# Side chain by side chain: a nanobody against a nucleotidyltransferase-like protein

The starting design is a 117-residue nanobody that sits against a mostly helical surface of a nucleotidyltransferase-like protein from Pseudomonadota. All structures and outcomes here come from computational prediction, not measurement.

Target sequence: MTTRLPEERIVAFLQAALQQPPELLGVWLFGSQANGHANAGSDVDLAVLVAGKVDTVRLWEVGQALATELDLDVDLLDLRAASTVTQYQVITTGRRLWQKDAQAALYESAILSDKTELDAARRELLMEVREQGRVYGKP

Starting nanobody: EVQLVESGGGLVQPGRSLTLSCAASGFISSDYVMGWYRQAPGKQRELVAAIFRERPYYADSVKGRFTISRDNAKNSIYLQMNSLRPEDTALYYCAALDLDDPGNSYWGQGTQVTVSS

Computed backbone of the complex, before any changes:
Amino acid sequence: MTTRLPEERIVAFLQAALQQPPELLGVWLFGSQANGHANAGSDVDLAVLVAGKVDTVRLWEVGQALATELDLDVDLLDLRAASTVTQYQVITTGRRLWQKDAQAALYESAILSDKTELDAARRELLMEVREQGRVYGKP
Amino acid sequence: EVQLVESGGGLVQPGRSLTLSCAASGFISSDYVMGWYRQAPGKQRELVAAIFRERPYYADSVKGRFTISRDNAKNSIYLQMNSLRPEDTALYYCAALDLDDPGNSYWGQGTQVTVSS
């Protein structure tokens, strides 16, 4: 048995499981499997982008079915429902396994530009606080 | 329904500049990200630049040379391409994606940019 994750099989499974509306638009691998720190028992962390609304219970069921298929623990998340921080982590530390068309790259660009803007705004706020000093007893 | 129409492509010498335009017909909200892709012969389509509201994104290969902008009143985006190189030769496509419903995505027909002596 190879230690290499069967990525083509994972994508095919997700395509089959999510073939009805909402349509699957992209699949990302992240976490230990994507960053080279995986071992034989490591979880499989996956994110999906779908065209419409995905029922949370259905997505969980798909993840459990995939876990049985792989004989590994699977964490399957809806990229659109994830926090900005989680979205950024998936995009920057993971890798895209598949996309239906080029939409996934455009979605990624929006995630990246949002994080940069937030970081810039936070930096400006911190500089303003330092310049004005602190109100005694308040942050 | 949204339709995207690109214009501004052409044949230019290396080092010169071009401005691409993309006009959208139909409703485009502030929740859309719009961008430019390019596809050179024998290569995969790649994202060149994108803009979400006022926030741009650039591929590393064009950063510092290309500038994307958006005019919401005209429902248009633009790509200012400076210091053009032969490797920028490609068919350039405008694209739009609704972040709240990414099944609502649109492509233009493309406009050819050729950079040659």

Numbering runs sequentially along each chain, not by an antibody scheme, and residues belong to the nanobody unless marked as the target's.

V33 in CDR1, framework residues Y37 and L47, and L97 in CDR3 gather around target L106. CDR2 lies along the target's helix from S109 to E117, while CDR3 reaches over to target L25, L49 and R80. This is our first working design.

## L99→V

L99 in CDR3 rests against target Y107 and A110. Is binding tighter, looser or the same with valine?

Prediction: Tighter, and V99 joins the working design. Valine only grazes those residues. L97 loses target Y107 while Y37 picks up target A105, so the contacts offer no clear explanation.

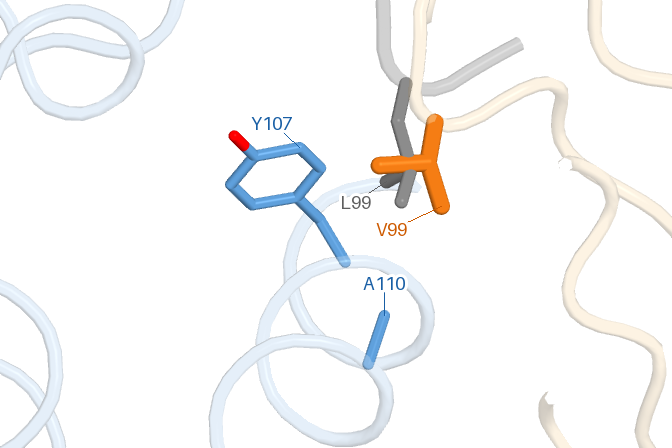
L99→V beside target Y107 and A110, with the old side chain gray, the new one orange and target residues blue. Each close-up shows one of several predicted models, with close polar atoms joined by dashes; the text counts only contacts that most of the models share.

## S105→L

S105 in CDR3 hydrogen-bonds to target Q103. Does leucine reduce affinity?

Prediction: No, it stays about level, and S105 remains. Leucine contacts target D101, A102 and Q103, and L97 regains target Y107. The added packing may offset the lost hydrogen bond.

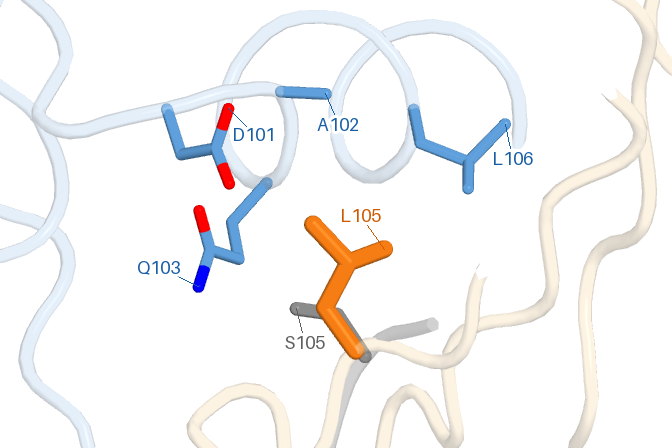
S105→L with target D101, A102, Q103 and L106.

## Y57→N

Y57 in CDR2 leans on target S109 and L112. Suppose someone claims asparagine makes a better binder. Do you agree?

Prediction: Agree, it binds far better, and N57 is kept. It still touches target L112 and adds hydrogen bonds to target S113 and the target's S109 backbone. Nearby, F52 gains contact with target D114, and the R55 backbone bonds to target S113. A short amide probably suits these serines better than a bulky ring.

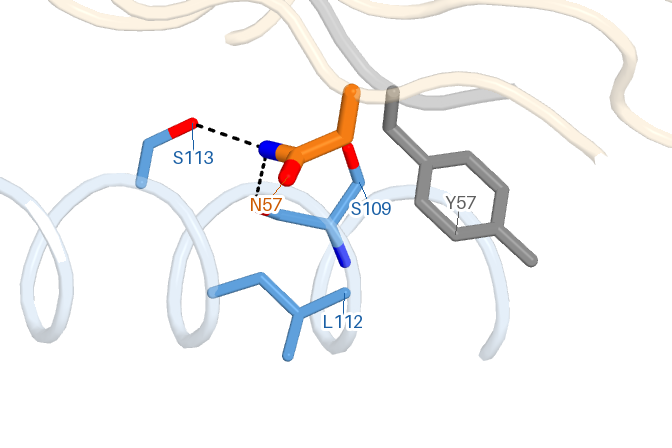
Y57→N with target S109, L112 and S113.

## R53→Q, D100→Y, P102→A and S105→N

R53 in CDR2 just brushes target D114. In CDR3, the D100 backbone bonds to target R80, P102 nestles against target L25, L49 and R80, and S105 bonds to target Q103. What is your verdict on changing all four: tighter, looser or the same?

Prediction: Far looser, so the mutant is dropped. It has no reliable modelled placement, and no single substitution can be blamed.

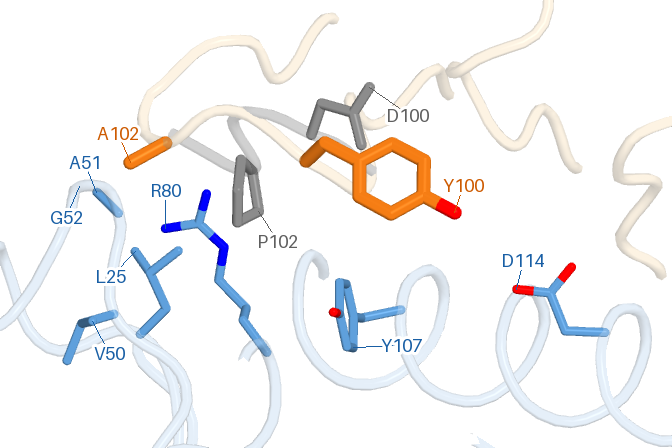
P102→A and D100→Y laid onto the earlier design's pose, near target L25, R80 and Y107.

## S105→D

Aspartate now replaces S105, the hydrogen-bond partner of target Q103. Does this lower affinity?

Prediction: Yes, greatly, and serine stays. Aspartate touches target Q103 without the hydrogen bond and sits near target D101, which framework residue W107 no longer contacts. Repulsion between the two negative charges is the likely cause.

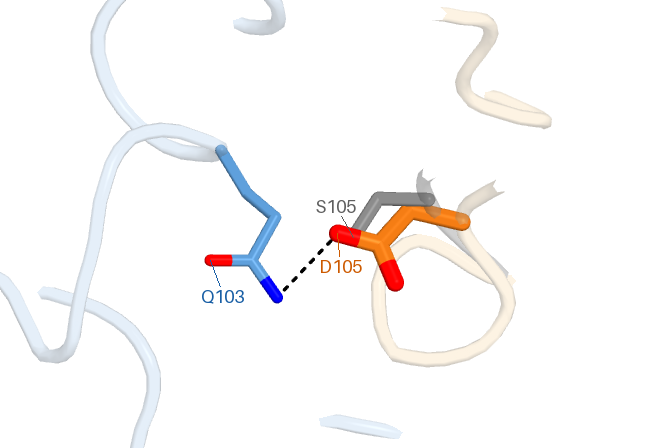
S105→D beside target Q103.

## D31→S, Y32→F, R55→T and S105→L

D31 and Y32 in CDR1 make no lasting target contact. R55 in CDR2 touches target S113 and T116 and forms a salt bridge with target E117, while S105 bonds to target Q103. Would you agree that this mutant beats the working design?

Prediction: Agree, it binds better, and all four substitutions carry forward. T55 keeps the backbone bond to target S113 and hydrogen-bonds to target E117. R53 now forms salt bridges with target D114 and E117. L105 meets target A102 and Q103, and L97 regains target Y107, though W107 loses target D101. The rearranged charge pairs may help, but no one substitution can take the credit.

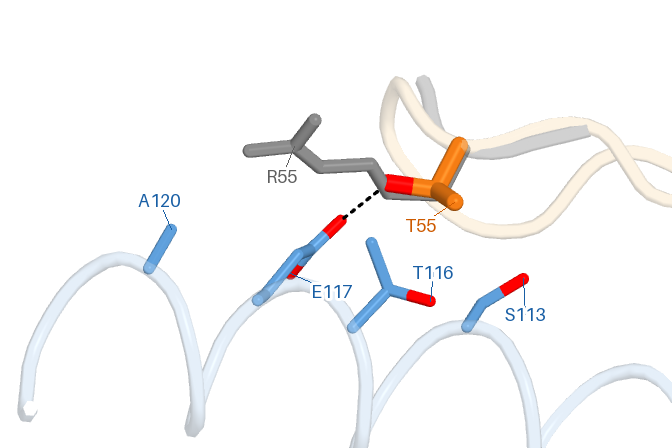
R55→T with target S113, T116, E117 and A120.

## F52→R

F52 in CDR2 covers target A110, S113 and D114. Tighter, looser or the same with arginine?

Prediction: About the same, so F52 stays. Arginine covers the same residues and adds a salt bridge to target D114, whose benefit may be cancelled by the cost of shedding water.

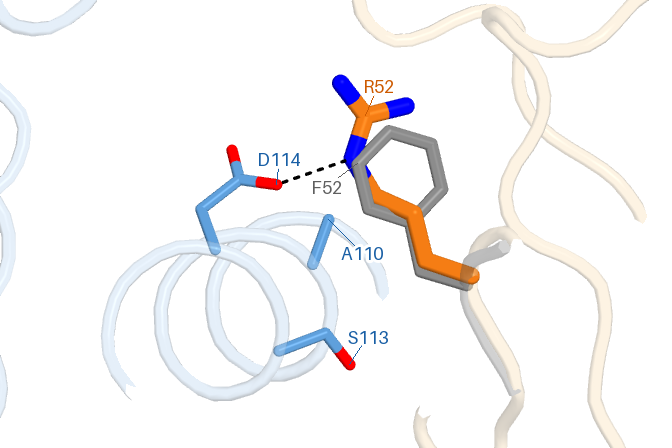
F52→R with target A110, S113 and D114.

## P102→Y

P102 currently sits against target L25 and R80. Does tyrosine weaken binding?

Prediction: Yes, it does, and proline is retained. Tyrosine contacts target A51 and G52 instead. The D100 backbone loses its bond to target R80, and L105 loses target A102. Proline's rigidity may hold the loop in a useful shape.

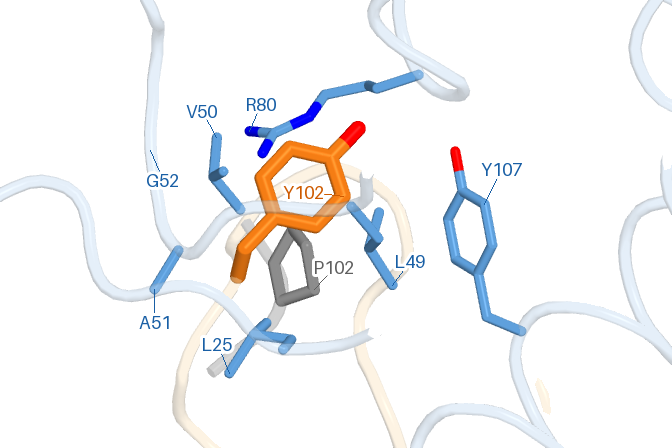
P102→Y near target L25, A51, G52 and R80.

## A50→N

A50 in CDR2 hardly reaches target L106 and S109. The claim is that asparagine improves binding. Agree or disagree?

Prediction: Disagree; it binds far worse, and A50 stays. Asparagine contacts target L106 and hydrogen-bonds to target S109. However, V33 loses target A110, L47 loses target A105, and Y37 loses its bond to the target's A102 backbone. The larger side chain seems to wedge the surfaces apart.

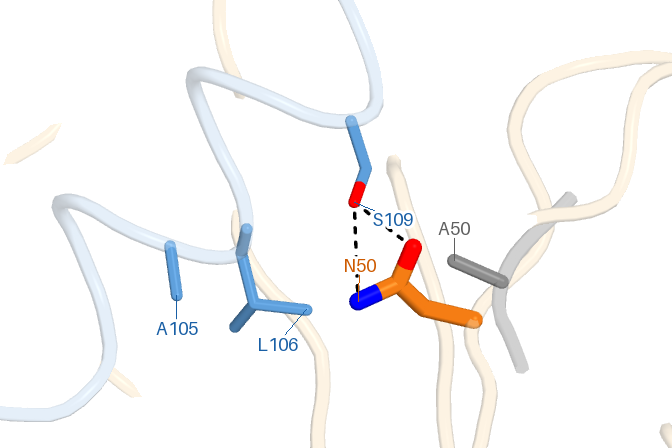
A50→N with target A105, L106 and S109.

## M34→V

M34 in CDR1 has only glancing contact with target L106. Does valine leave binding tighter, looser or the same?

Prediction: Much the same, and M34 remains. Valine is equally peripheral, which probably explains the indifference.

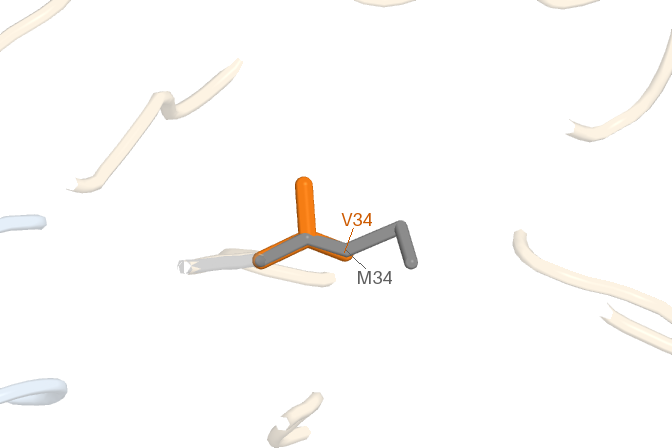
M34→V, with no target residue close enough to draw.

## V33→Y

V33 fits against target L106 and A110. Does tyrosine cost affinity?

Prediction: Yes, a great deal, so valine stays. Tyrosine keeps both contacts and adds hydrogen bonds to target S113 and the target's S109 backbone. Those contacts don't explain the loss, though the ring may crowd a patch that N57 already uses.

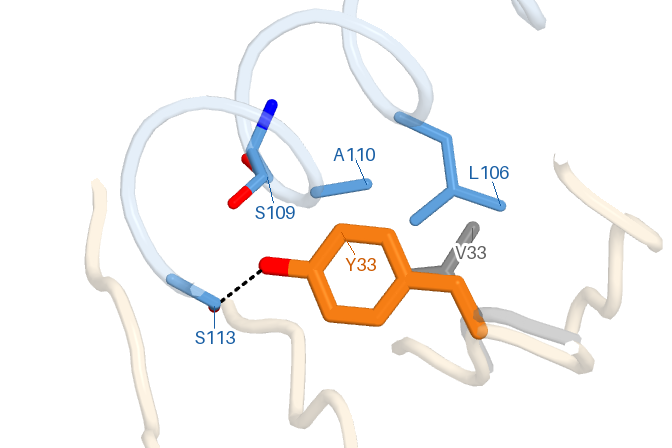
V33→Y with target L106, S109, A110 and S113.

## V33→F, A96→L, D101→Y and G103→L

V33 contacts target L106 and A110. In CDR3, A96 skims target L106, D101 skims target R80, and the G103 backbone bonds to target Q103. Do you agree that four bulkier side chains make a better binder?

Prediction: Disagree; this mutant binds far worse and is set aside. No trustworthy bound arrangement emerges. Crowding is plausible, but the four effects cannot be separated.

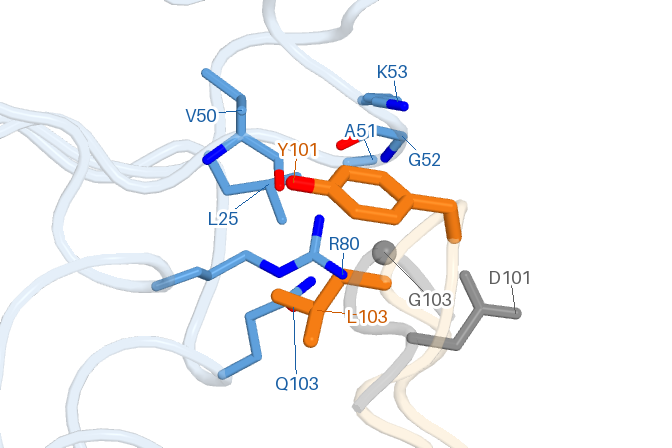
G103→L and D101→Y laid onto the earlier design's pose, near target L25, R80 and Q103.

## N104→R

N104 in CDR3 lightly brushes target Q103. Your verdict on arginine: tighter, looser or the same?

Prediction: About the same, and N104 stays. Arginine also only brushes target Q103, apparently finding no partner for its charge.

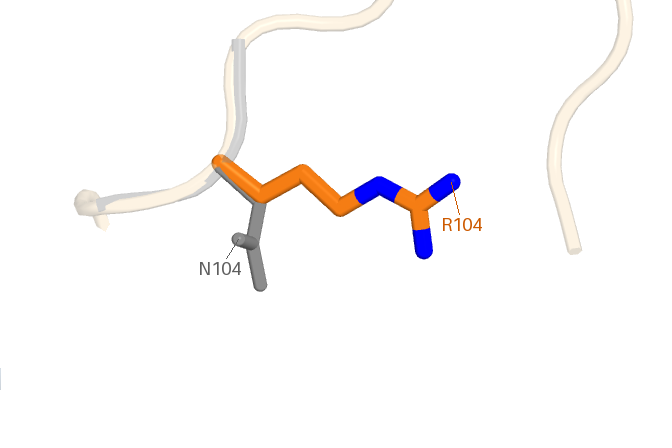
N104→R, with no target residue near enough to show.

## L97→I

L97 lies against target Q103, L106 and Y107. Does isoleucine reduce affinity?

Prediction: No, it is essentially unchanged, and L97 remains. Isoleucine meets the same three residues, suggesting that either hydrophobic shape fits.

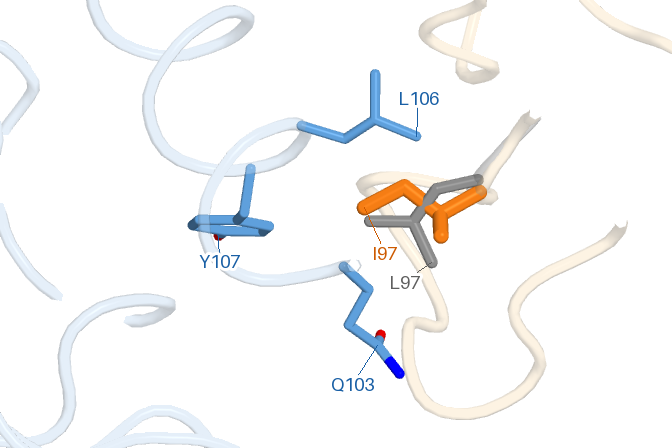
L97→I with target Q103, L106 and Y107.

## V99→W

V99 now rests on target Y107. The claim is that tryptophan outdoes it. Agree or disagree?

Prediction: Disagree; the two are about equal, and V99 stays. Tryptophan spans target Y107, A110 and I111. P102 also gains target Y107, and the E54 backbone bonds to target E117. Why the extra contacts bring no advantage is unclear.

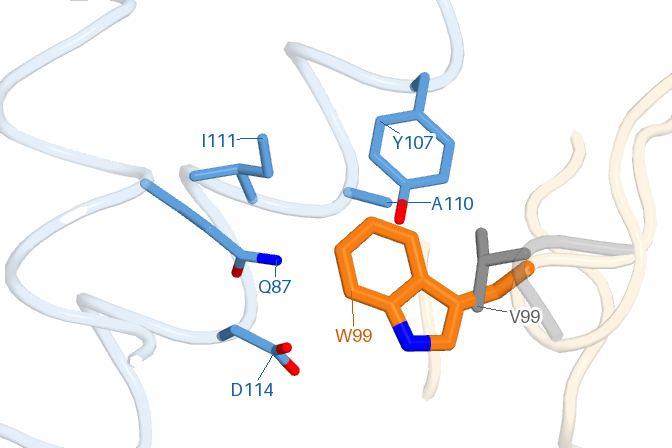
V99→W near target Y107, A110 and I111.

## The best design

The best design carries D31→S, Y32→F, R55→T, Y57→N, L99→V and S105→L. Its interface is modelled with confidence, and it is predicted to bind far better than the start.

Final nanobody: EVQLVESGGGLVQPGRSLTLSCAASGFISSSFVMGWYRQAPGKQRELVAAIFRETPNYADSVKGRFTISRDNAKNSIYLQMNSLRPEDTALYYCAALDVDDPGNLYWGQGTQVTVSS

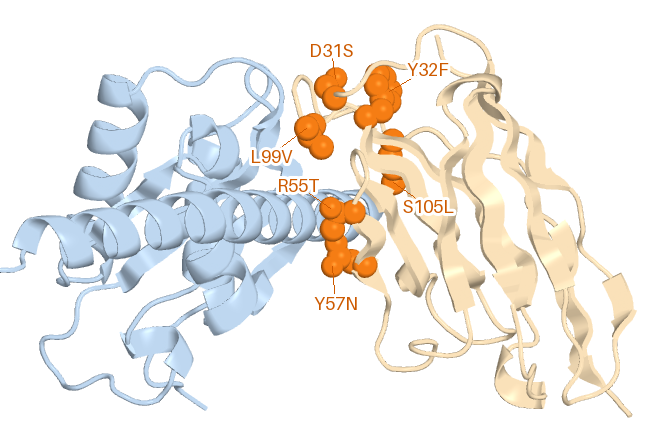
The final complex, with the target pale blue, the nanobody pale orange and side chains that differ from the start as orange spheres.

## What this target wants from a binder

The predictions favor a snug hydrophobic cluster around target L106, built from V33, Y37, L47 and leucine or isoleucine at 97. Positions 33 and 50 are best kept small, since larger residues fare badly even when they add hydrogen bonds.

Further along the helix, they favor polar partners: above all N57 for target S109 and S113, with R53 and T55 facing the target's acidic D114 and E117. Position 52 accepts phenylalanine or arginine.

In CDR3, they favor keeping P102 and the backbone bonds from D100 to target R80 and from G103 to target Q103. Valine or tryptophan works at 99, and serine or leucine at 105, but a negative charge at 105, beside target D101, is best avoided.